# Minibinder design against antitermination protein NusB

The target is antitermination protein NusB from Acidobacteriota.

Target sequence: MAAAKQTIKVKLEKHEKLDATGITIPFDVDEVFGAKRVAVKATVNGAVYRGSIVRMGGKYMLGIPKAFRVEAGVKAGDNIVVTIEKDSEERTVDVPADLAKELKKDKSLGDAWKKMSFTIRKEQARTIEDAKKPETRVRRLEKTLELLRSKAK

Starting binder sequence: SSEARRALRIVLEVFREYFPYLREEDLEGLLWIILRFLAQNGITDPEVIRRIARRVLEAMKNGGDYDLLRR

Co-folded model of the target and the binder:
Amino acid sequence: MAAAKQTIKVKLEKHEKLDATGITIPFDVDEVFGAKRVAVKATVNGAVYRGSIVRMGGKYMLGIPKAFRVEAGVKAGDNIVVTIEKDSEERTVDVPADLAKELKKDKSLGDAWKKMSFTIRKEQARTIEDAKKPETRVRRLEKTLELLRSKAK
Amino acid sequence: SSEARRALRIVLEVFREYFPYLREEDLEGLLWIILRFLAQNGITDPEVIRRIARRVLEAMKNGGDYDLLRR
Repeated sequence: MAAAKQTIKVKLEKHEKLDATGITIPFDVDEVFGAKRVAVKATVNGAVYRGSIVRMGGKYMLGIPKAFRVEAGVKAGDNIVVTIEKDSEERTVDVPADLAKELKKDKSLGDAWKKMSFTIRKEQARTIEDAKKPETRVRRLEKTLELLRSKAK
Repeated sequence: SSEARRALRIVLEVFREYFPYLREEDLEGLLWIILRFLAQNGITDPEVIRRIARRVLEAMKNGGDYDLLRR
């Protein structure tokens, strides 16, 4: 059975001095979706954004990046209609082949990798892939593996 | 305001101690969430901002709850 969709009308809020926007979620996300941090698909004007609702200071919030504002044709200050549903598909990161090999060899490292936020998985993968010198790539790979070992169960 | 830019600088500085190649755009919507929380609670003390940023950093590393206050 598909997870319930929630349709809300909210203001697209902007930080006063920075071009950063988001929305405050007006329902209890933990009650509705079963978690305080939840991956969602948010639909505005037919455009779909995949992000995470997080709880901070007792409020549930979803950041809305500029690229999505442009795609959806909305701007800061608008009241927007947003349809939110739990995202059952894991967002994937293009993992560099050398890192992928290490994660496959050791299930505990693979599990630790999945526990990291999408933001950090993406940054770690990019940092390894962007290394220009082989010795730099090896050091960055080793640092990622060290992080994962410290977090492995 | 200059307070917002300072808060952003402090947050990025904390994150970059552990992820030195982290770019501002890597954080996208998370920055709005952090800055909104700081503004909503009137938090301007650099040491308090650093403590909050370190808590968010740990949640980023471990996939944990970002809720830094109460519950």

All structures and binding outcomes described here are computed predictions, not measurements.

## Trial 1: R36D and D67Q

With R36D and D67Q, the modelled interaction gets much weaker. In the starting design, R36 on helix 2 forms a salt bridge with target E13, and loop residue D67 forms one with target R55. The variant cannot be placed reliably. Aspartate probably repels target E13, while glutamine gives up the second charge pair.

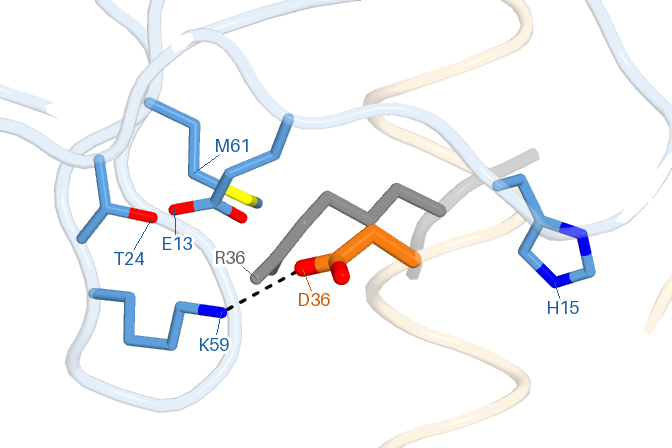
R36D, with the old side chain in gray, the new one in orange, and target E13, H15, T24, K59 and M61 in blue. Each close-up shows one of several predicted models, with close polar atoms joined by dashes; only those that persist from model to model count as bonds in the text.

## Trial 2: F37L and G63K

F37L and G63K make a poorer predicted binder. On helix 2, F37 lies against target M56 and G57, whereas the smaller leucine reaches only M56. Loop residue G63 hydrogen-bonds through its backbone to target R37. Lysine loses that bond and only grazes the stretch from target K114 to S117, where its positive charge may be unwelcome.

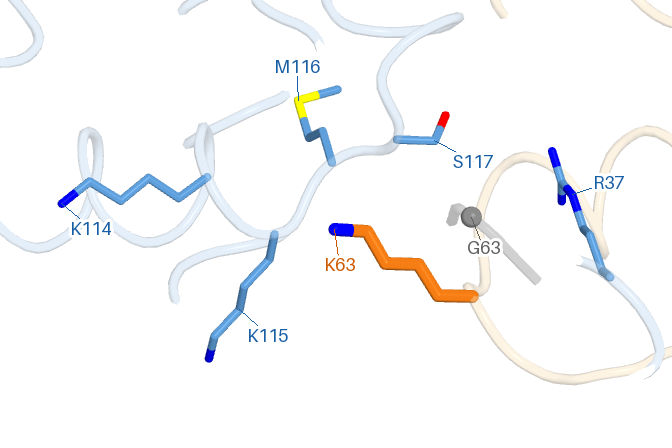
G63K with target R37, K114, K115, M116 and S117.

## Trial 3: P20L and M60L

The predicted effect of P20L and M60L is strongly negative. M60 on helix 3 makes backbone hydrogen bonds with target S117 and rests on target I120, while P20 on helix 1 has no lasting contact. No dependable binding mode emerges afterwards. Branched leucine may fit worse than methionine, or losing proline may alter the fold.

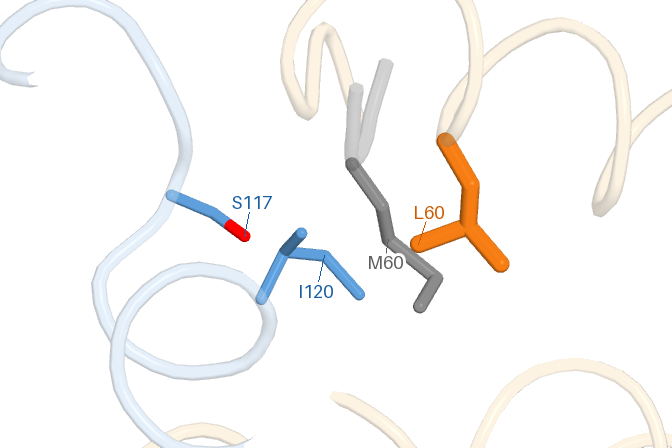
M60L laid onto the earlier design's pose, with target S117 and I120.

## Trial 4: Y21L and G63I

Computed binding goes down with Y21L and G63I. On helix 1, leucine keeps the tyrosine's contact with target T127 but loses those with target R126 and R140. Isoleucine at 63, like lysine, loses the backbone bond to target R37, suggesting that this loop prefers glycine's flexibility.

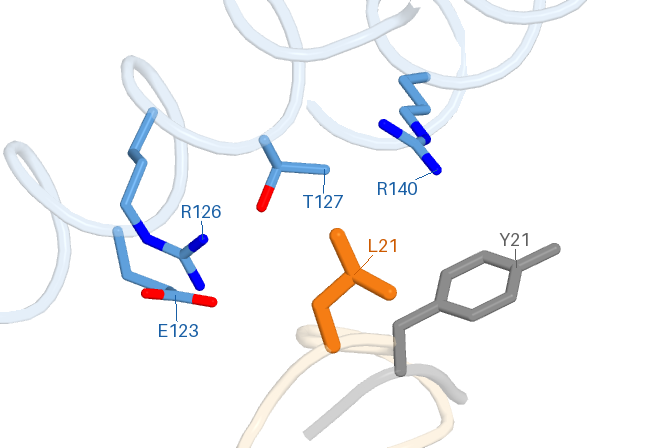
Y21L with target E123, R126, T127 and R140.

## Trial 5: R36F and M60K

The R36F and M60K variant is expected to be a far weaker binder. Its position on the target is uncertain, so new contacts cannot be assigned. Phenylalanine cannot replace the salt bridge to target E13, and lysine brings a charge to where methionine meets nonpolar target I120. Either change could be responsible.

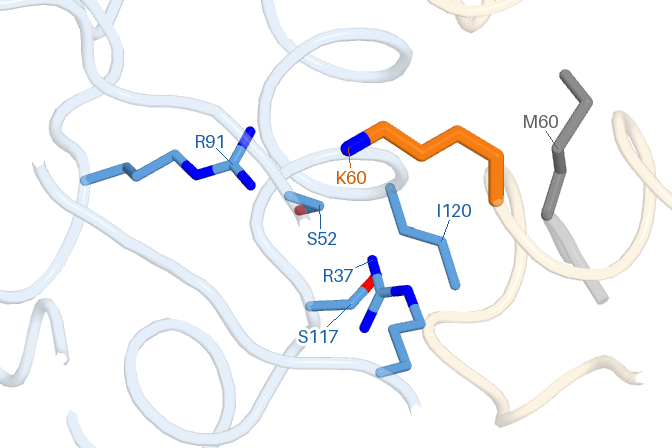
M60K with target R37, S52, R91, S117 and I120.

## Trial 6: F19Y and L35Y

F19Y and L35Y send computed binding sharply down. F19 on helix 1 sits against target I120, Q124 and L147, and L35 on helix 2 against target H15. With both tyrosines, no convincing complex forms in the model, perhaps because a hydroxyl is hard to bury at 19 or a ring is too large at 35.

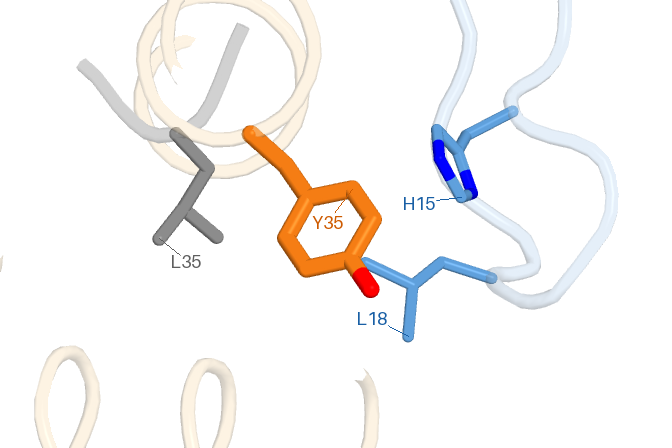
L35Y with target H15 and L18.

## Trial 7: I33P and A39E

With I33P and A39E, both on helix 2, the modelled interaction gets stronger. Proline keeps isoleucine's contacts with target V54, M56 and M61 and adds target G63, so its compact ring may sit more snugly on these strands. E39 just brushes target H15, where alanine has no steady partner. Binder L31 also gains target A20. The two effects cannot be separated, and both changes carry forward in the current lead.

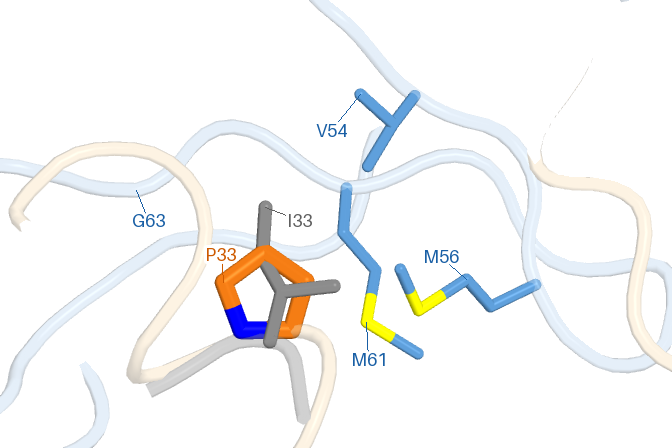
I33P with target V54, M56, M61 and G63.

## Trial 8: F19R and D26V

F19R and D26V make a better predicted binder. Beforehand, F19 touches target I120 and L147, and D26 on helix 2 pairs with target R126 but lies near the like-charged target E123. Neither replacement holds a steady contact. The binder shifts, and its loop residue R23 gains a salt bridge to target E90 and a hydrogen bond to the backbone of target R50. The benefit may come from this repositioning. Both changes join I33P and A39E in the current lead.

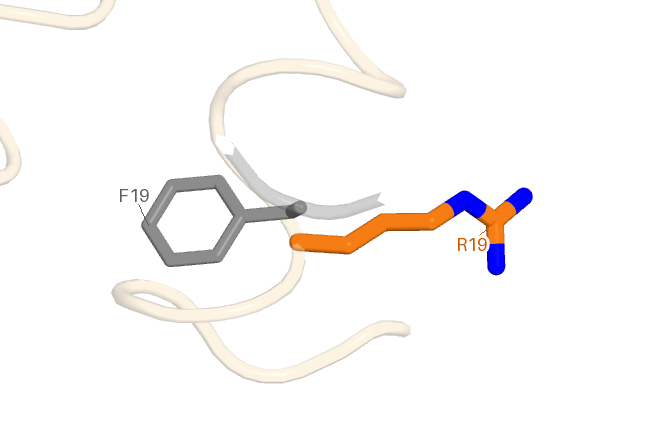
F19R, with the old binder laid onto the new pose and no target residue near enough to draw.

## Trial 9: G29H and D67V

The predicted effect of G29H and D67V is strongly negative. G29 on helix 2 shares a backbone hydrogen bond with target G63, a close approach that probably leaves no room for a side chain. In a shifted pose, histidine instead meets target Y49, R50 and G51. Valine loses D67's salt bridge to target R55 and its hydrogen bonds to target G57 and G58.

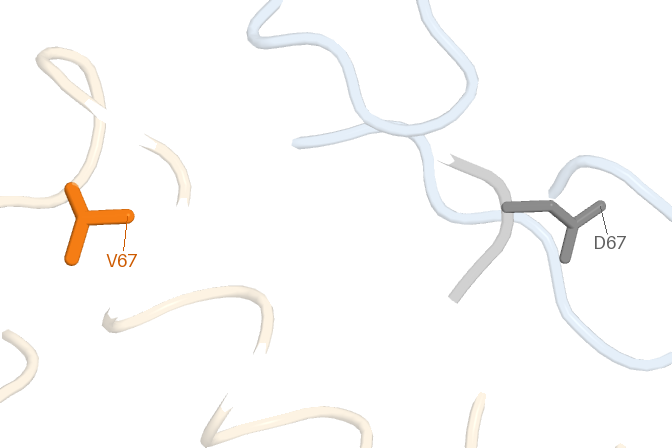
D67V, with the old binder overlaid on the new pose and no target residue in range.

## Trial 10: E28R and L31W

E28R and L31W give a much poorer predicted binder. In the current lead these helix 2 positions touch target P65 and A20, respectively. The variant docks differently, and neither new residue keeps a contact. Tryptophan's bulk or the reversed charge may unseat the helix.

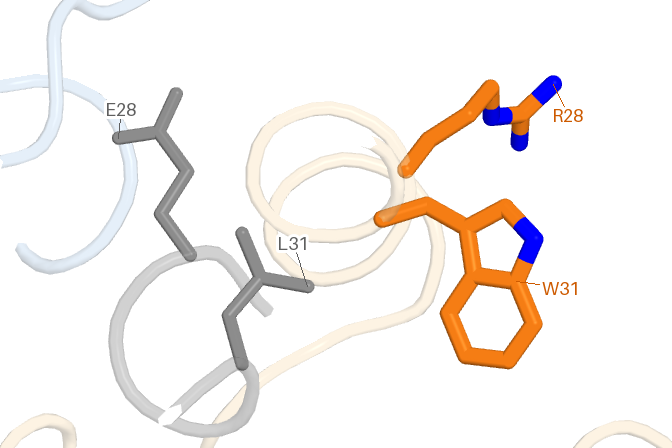
L31W and E28R, with the old binder laid onto the new pose and no target residue close enough to show.

## Trial 11: S1Q and P33A

Computed binding falls steeply with S1Q and P33A. The binder's first residue only skims target K17 in either form. Alanine at 33 retains target M56 and M61 but loses target V54 and G63. Thinner packing on the strands is the likelier cause, although the changes are not tested separately.

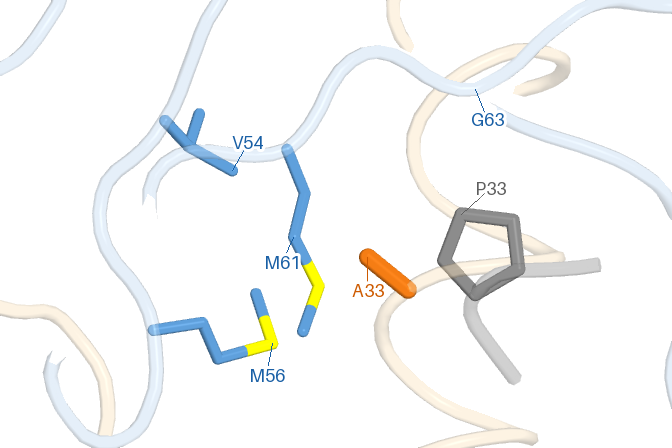
P33A with target V54, M56, M61 and G63.

## Trial 12: A4G and L30F

With A4G and L30F, the modelled interaction gets far weaker. Glycine loses A4's contacts with target K17 and L18 and may loosen helix 1. On helix 2, phenylalanine meets target V54 as leucine does, but the pose shifts and binder R23 loses its bonds to target R50 and E90.

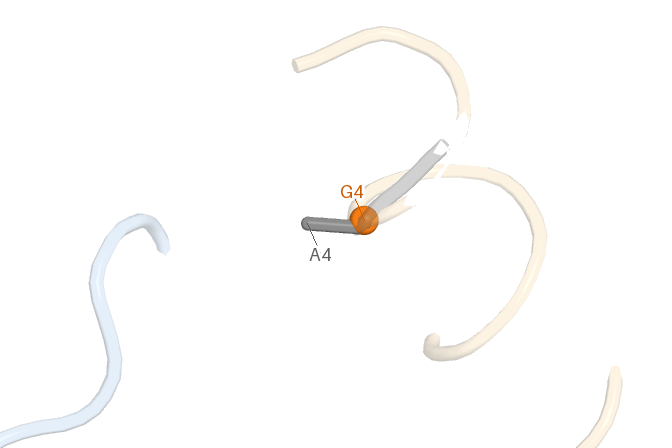
A4G, with the old binder overlaid on the new pose and no target residue near enough to draw.

## Trial 13: Y66W and L68I

Y66W and L68I, in the binder's C-terminal loop, have a negative predicted effect. Either ring at 66 makes only glancing contact with target K36 and R55. L68 lies on target V54 and M56 and pairs its backbone with target R55, whereas isoleucine holds none of these. Branching so near the backbone may disturb that pairing.

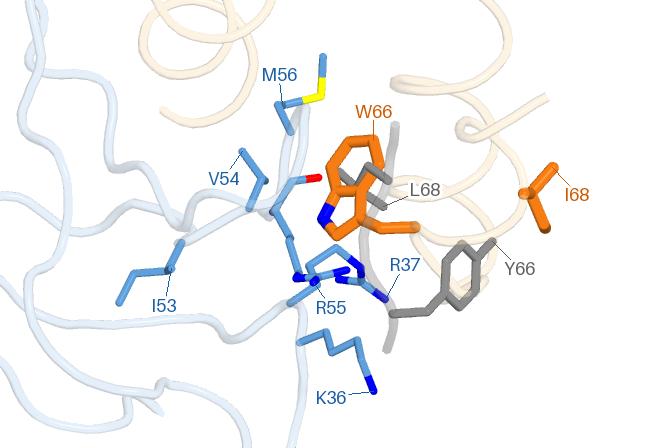
L68I and Y66W near target K36, R37, V54, R55 and M56, with the old binder laid onto the new pose.

## Trial 14: W32L and D65Y

A design with W32L and D65Y is expected to be a much weaker binder. W32 on helix 2 spans target E13, H15, A20 to I23, and M61. Leucine keeps all but target I23, though it probably fills the site less fully. In the loop, tyrosine loses D65's hydrogen bonds to the backbone of target K36 and R37, and the binder adopts a different pose.

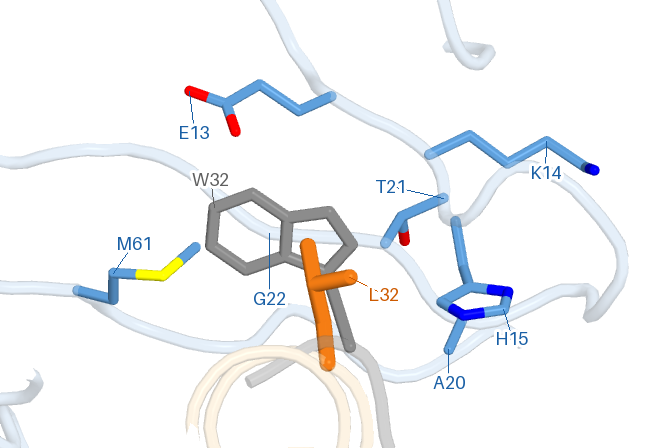
W32L with target E13, H15, A20, T21, G22 and M61.

## Trial 15: A4R and Y66F

Computed binding goes down with A4R and Y66F. Arginine trades alanine's contact with target L18 for target H15 and stays beside target K17, where like charges may repel. Position 66 remains at the fringe of target K36 and R55, so its contacts offer no explanation.

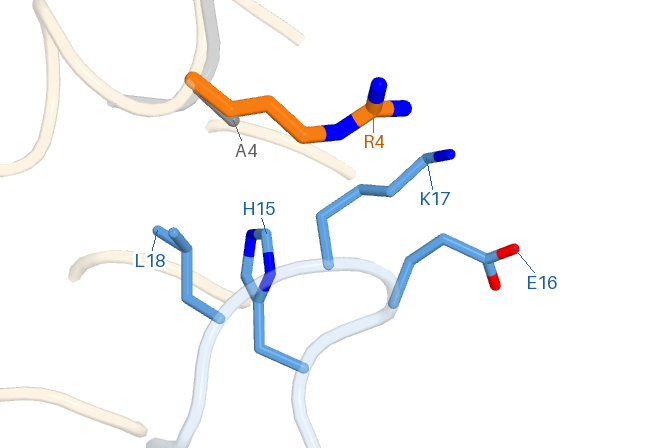
A4R near target H15, E16, K17 and L18, with the old binder laid onto the new pose.

## Trial 16: L8N and L30F

L8N and L30F make a far poorer predicted binder. Position 8 on helix 1 still touches target L18, though polar asparagine presumably suits it less. F30 keeps target V54, but binder R23 again loses its bonds to target R50 and E90. The repeat suggests that the ring is too bulky, although L30F is never tried alone.

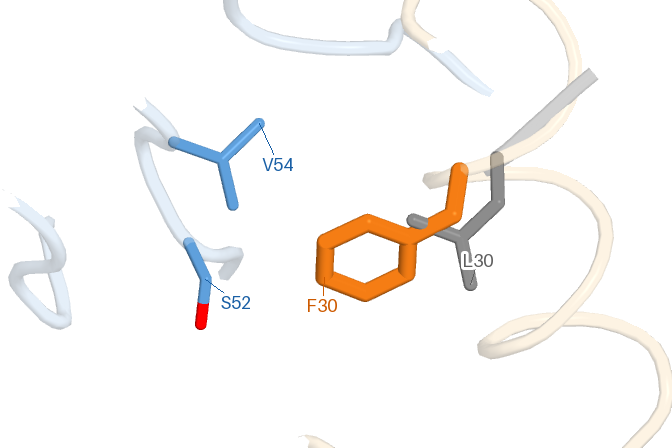
L30F near target S52 and V54, with the old binder overlaid on the new pose.

## Trial 17: E25A and W32F

The modelled interaction gets much weaker with E25A and W32F. Alanine removes the faint contacts of E25, on helix 2, with target Y49, R50 and P65. Phenylalanine at 32 loses target H15 and I23 and picks up target K14 as the pose shifts. As with leucine, a smaller side chain seems unable to stand in for tryptophan.

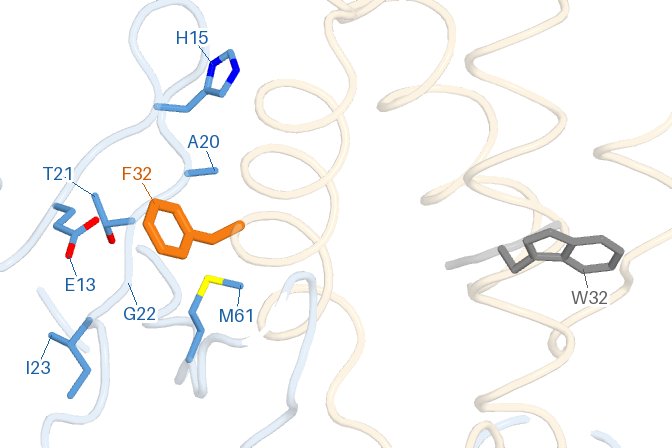
W32F near target E13, H15, A20, I23 and M61, with the old binder laid onto the new pose.

## Trial 18: R5F and I34W

For R5F and I34W, the predicted effect is strongly negative. The rings turn marginal contacts into packing, F5 on helix 1 with target L18 and W34 on helix 2 with target M56. However, binder R23 loses its bonds to target R50 and E90, so the added bulk may spoil the fit elsewhere.

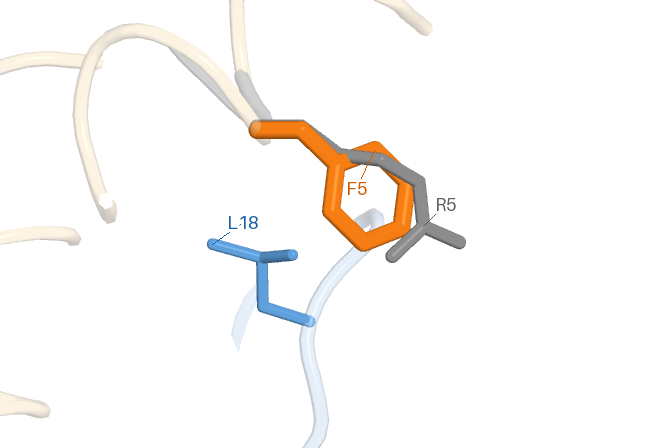
R5F near target L18, with the old binder overlaid on the new pose.

## Final design: F19R, D26V, I33P and A39E

The best design is the one from trial 8. Its interface is modelled with confidence, and it is expected to be a much stronger binder than the starting design.

Final binder sequence: SSEARRALRIVLEVFREYRPYLREEVLEGLLWPILRFLEQNGITDPEVIRRIARRVLEAMKNGGDYDLLRR

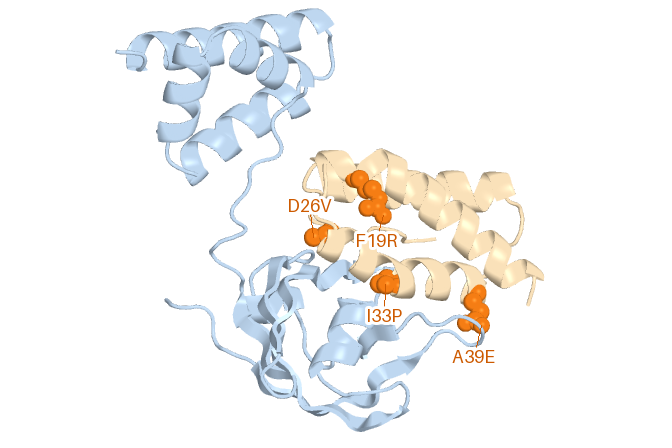
The whole final complex, with the target in pale blue, the binder in pale orange and the side chains that differ from the start as orange spheres.

## What this target wants from a binder

The predictions favor a binder whose helix 2 lies close against the target's strands, although paired changes leave each preference an inference. That helix does best with glycine at 29 for the backbone bond to target G63, tryptophan at 32 to cover the patch around target G22, proline at 33 against target V54, M56 and M61, and arginine at 36 opposite target E13.

Around this core, the predictions favor nonpolar A4 and L8 against target L18, and R23 within reach of target R50 and E90. In the binder's tail, they favor aspartates at 65 and 67 for hydrogen bonds to the target backbone and D67's salt bridge with target R55, plus leucine at 68 on target V54 and M56. The starting contacts of binder positions 19 and 26 appear dispensable.

The predictions argue against shrinking residue 32, putting alanine at 33, replacing the glycines at 29 and 63, or removing the charges at 36, 65 and 67. They also disfavor aromatic bulk at 30, 31, 34 and 35, even where it adds local packing.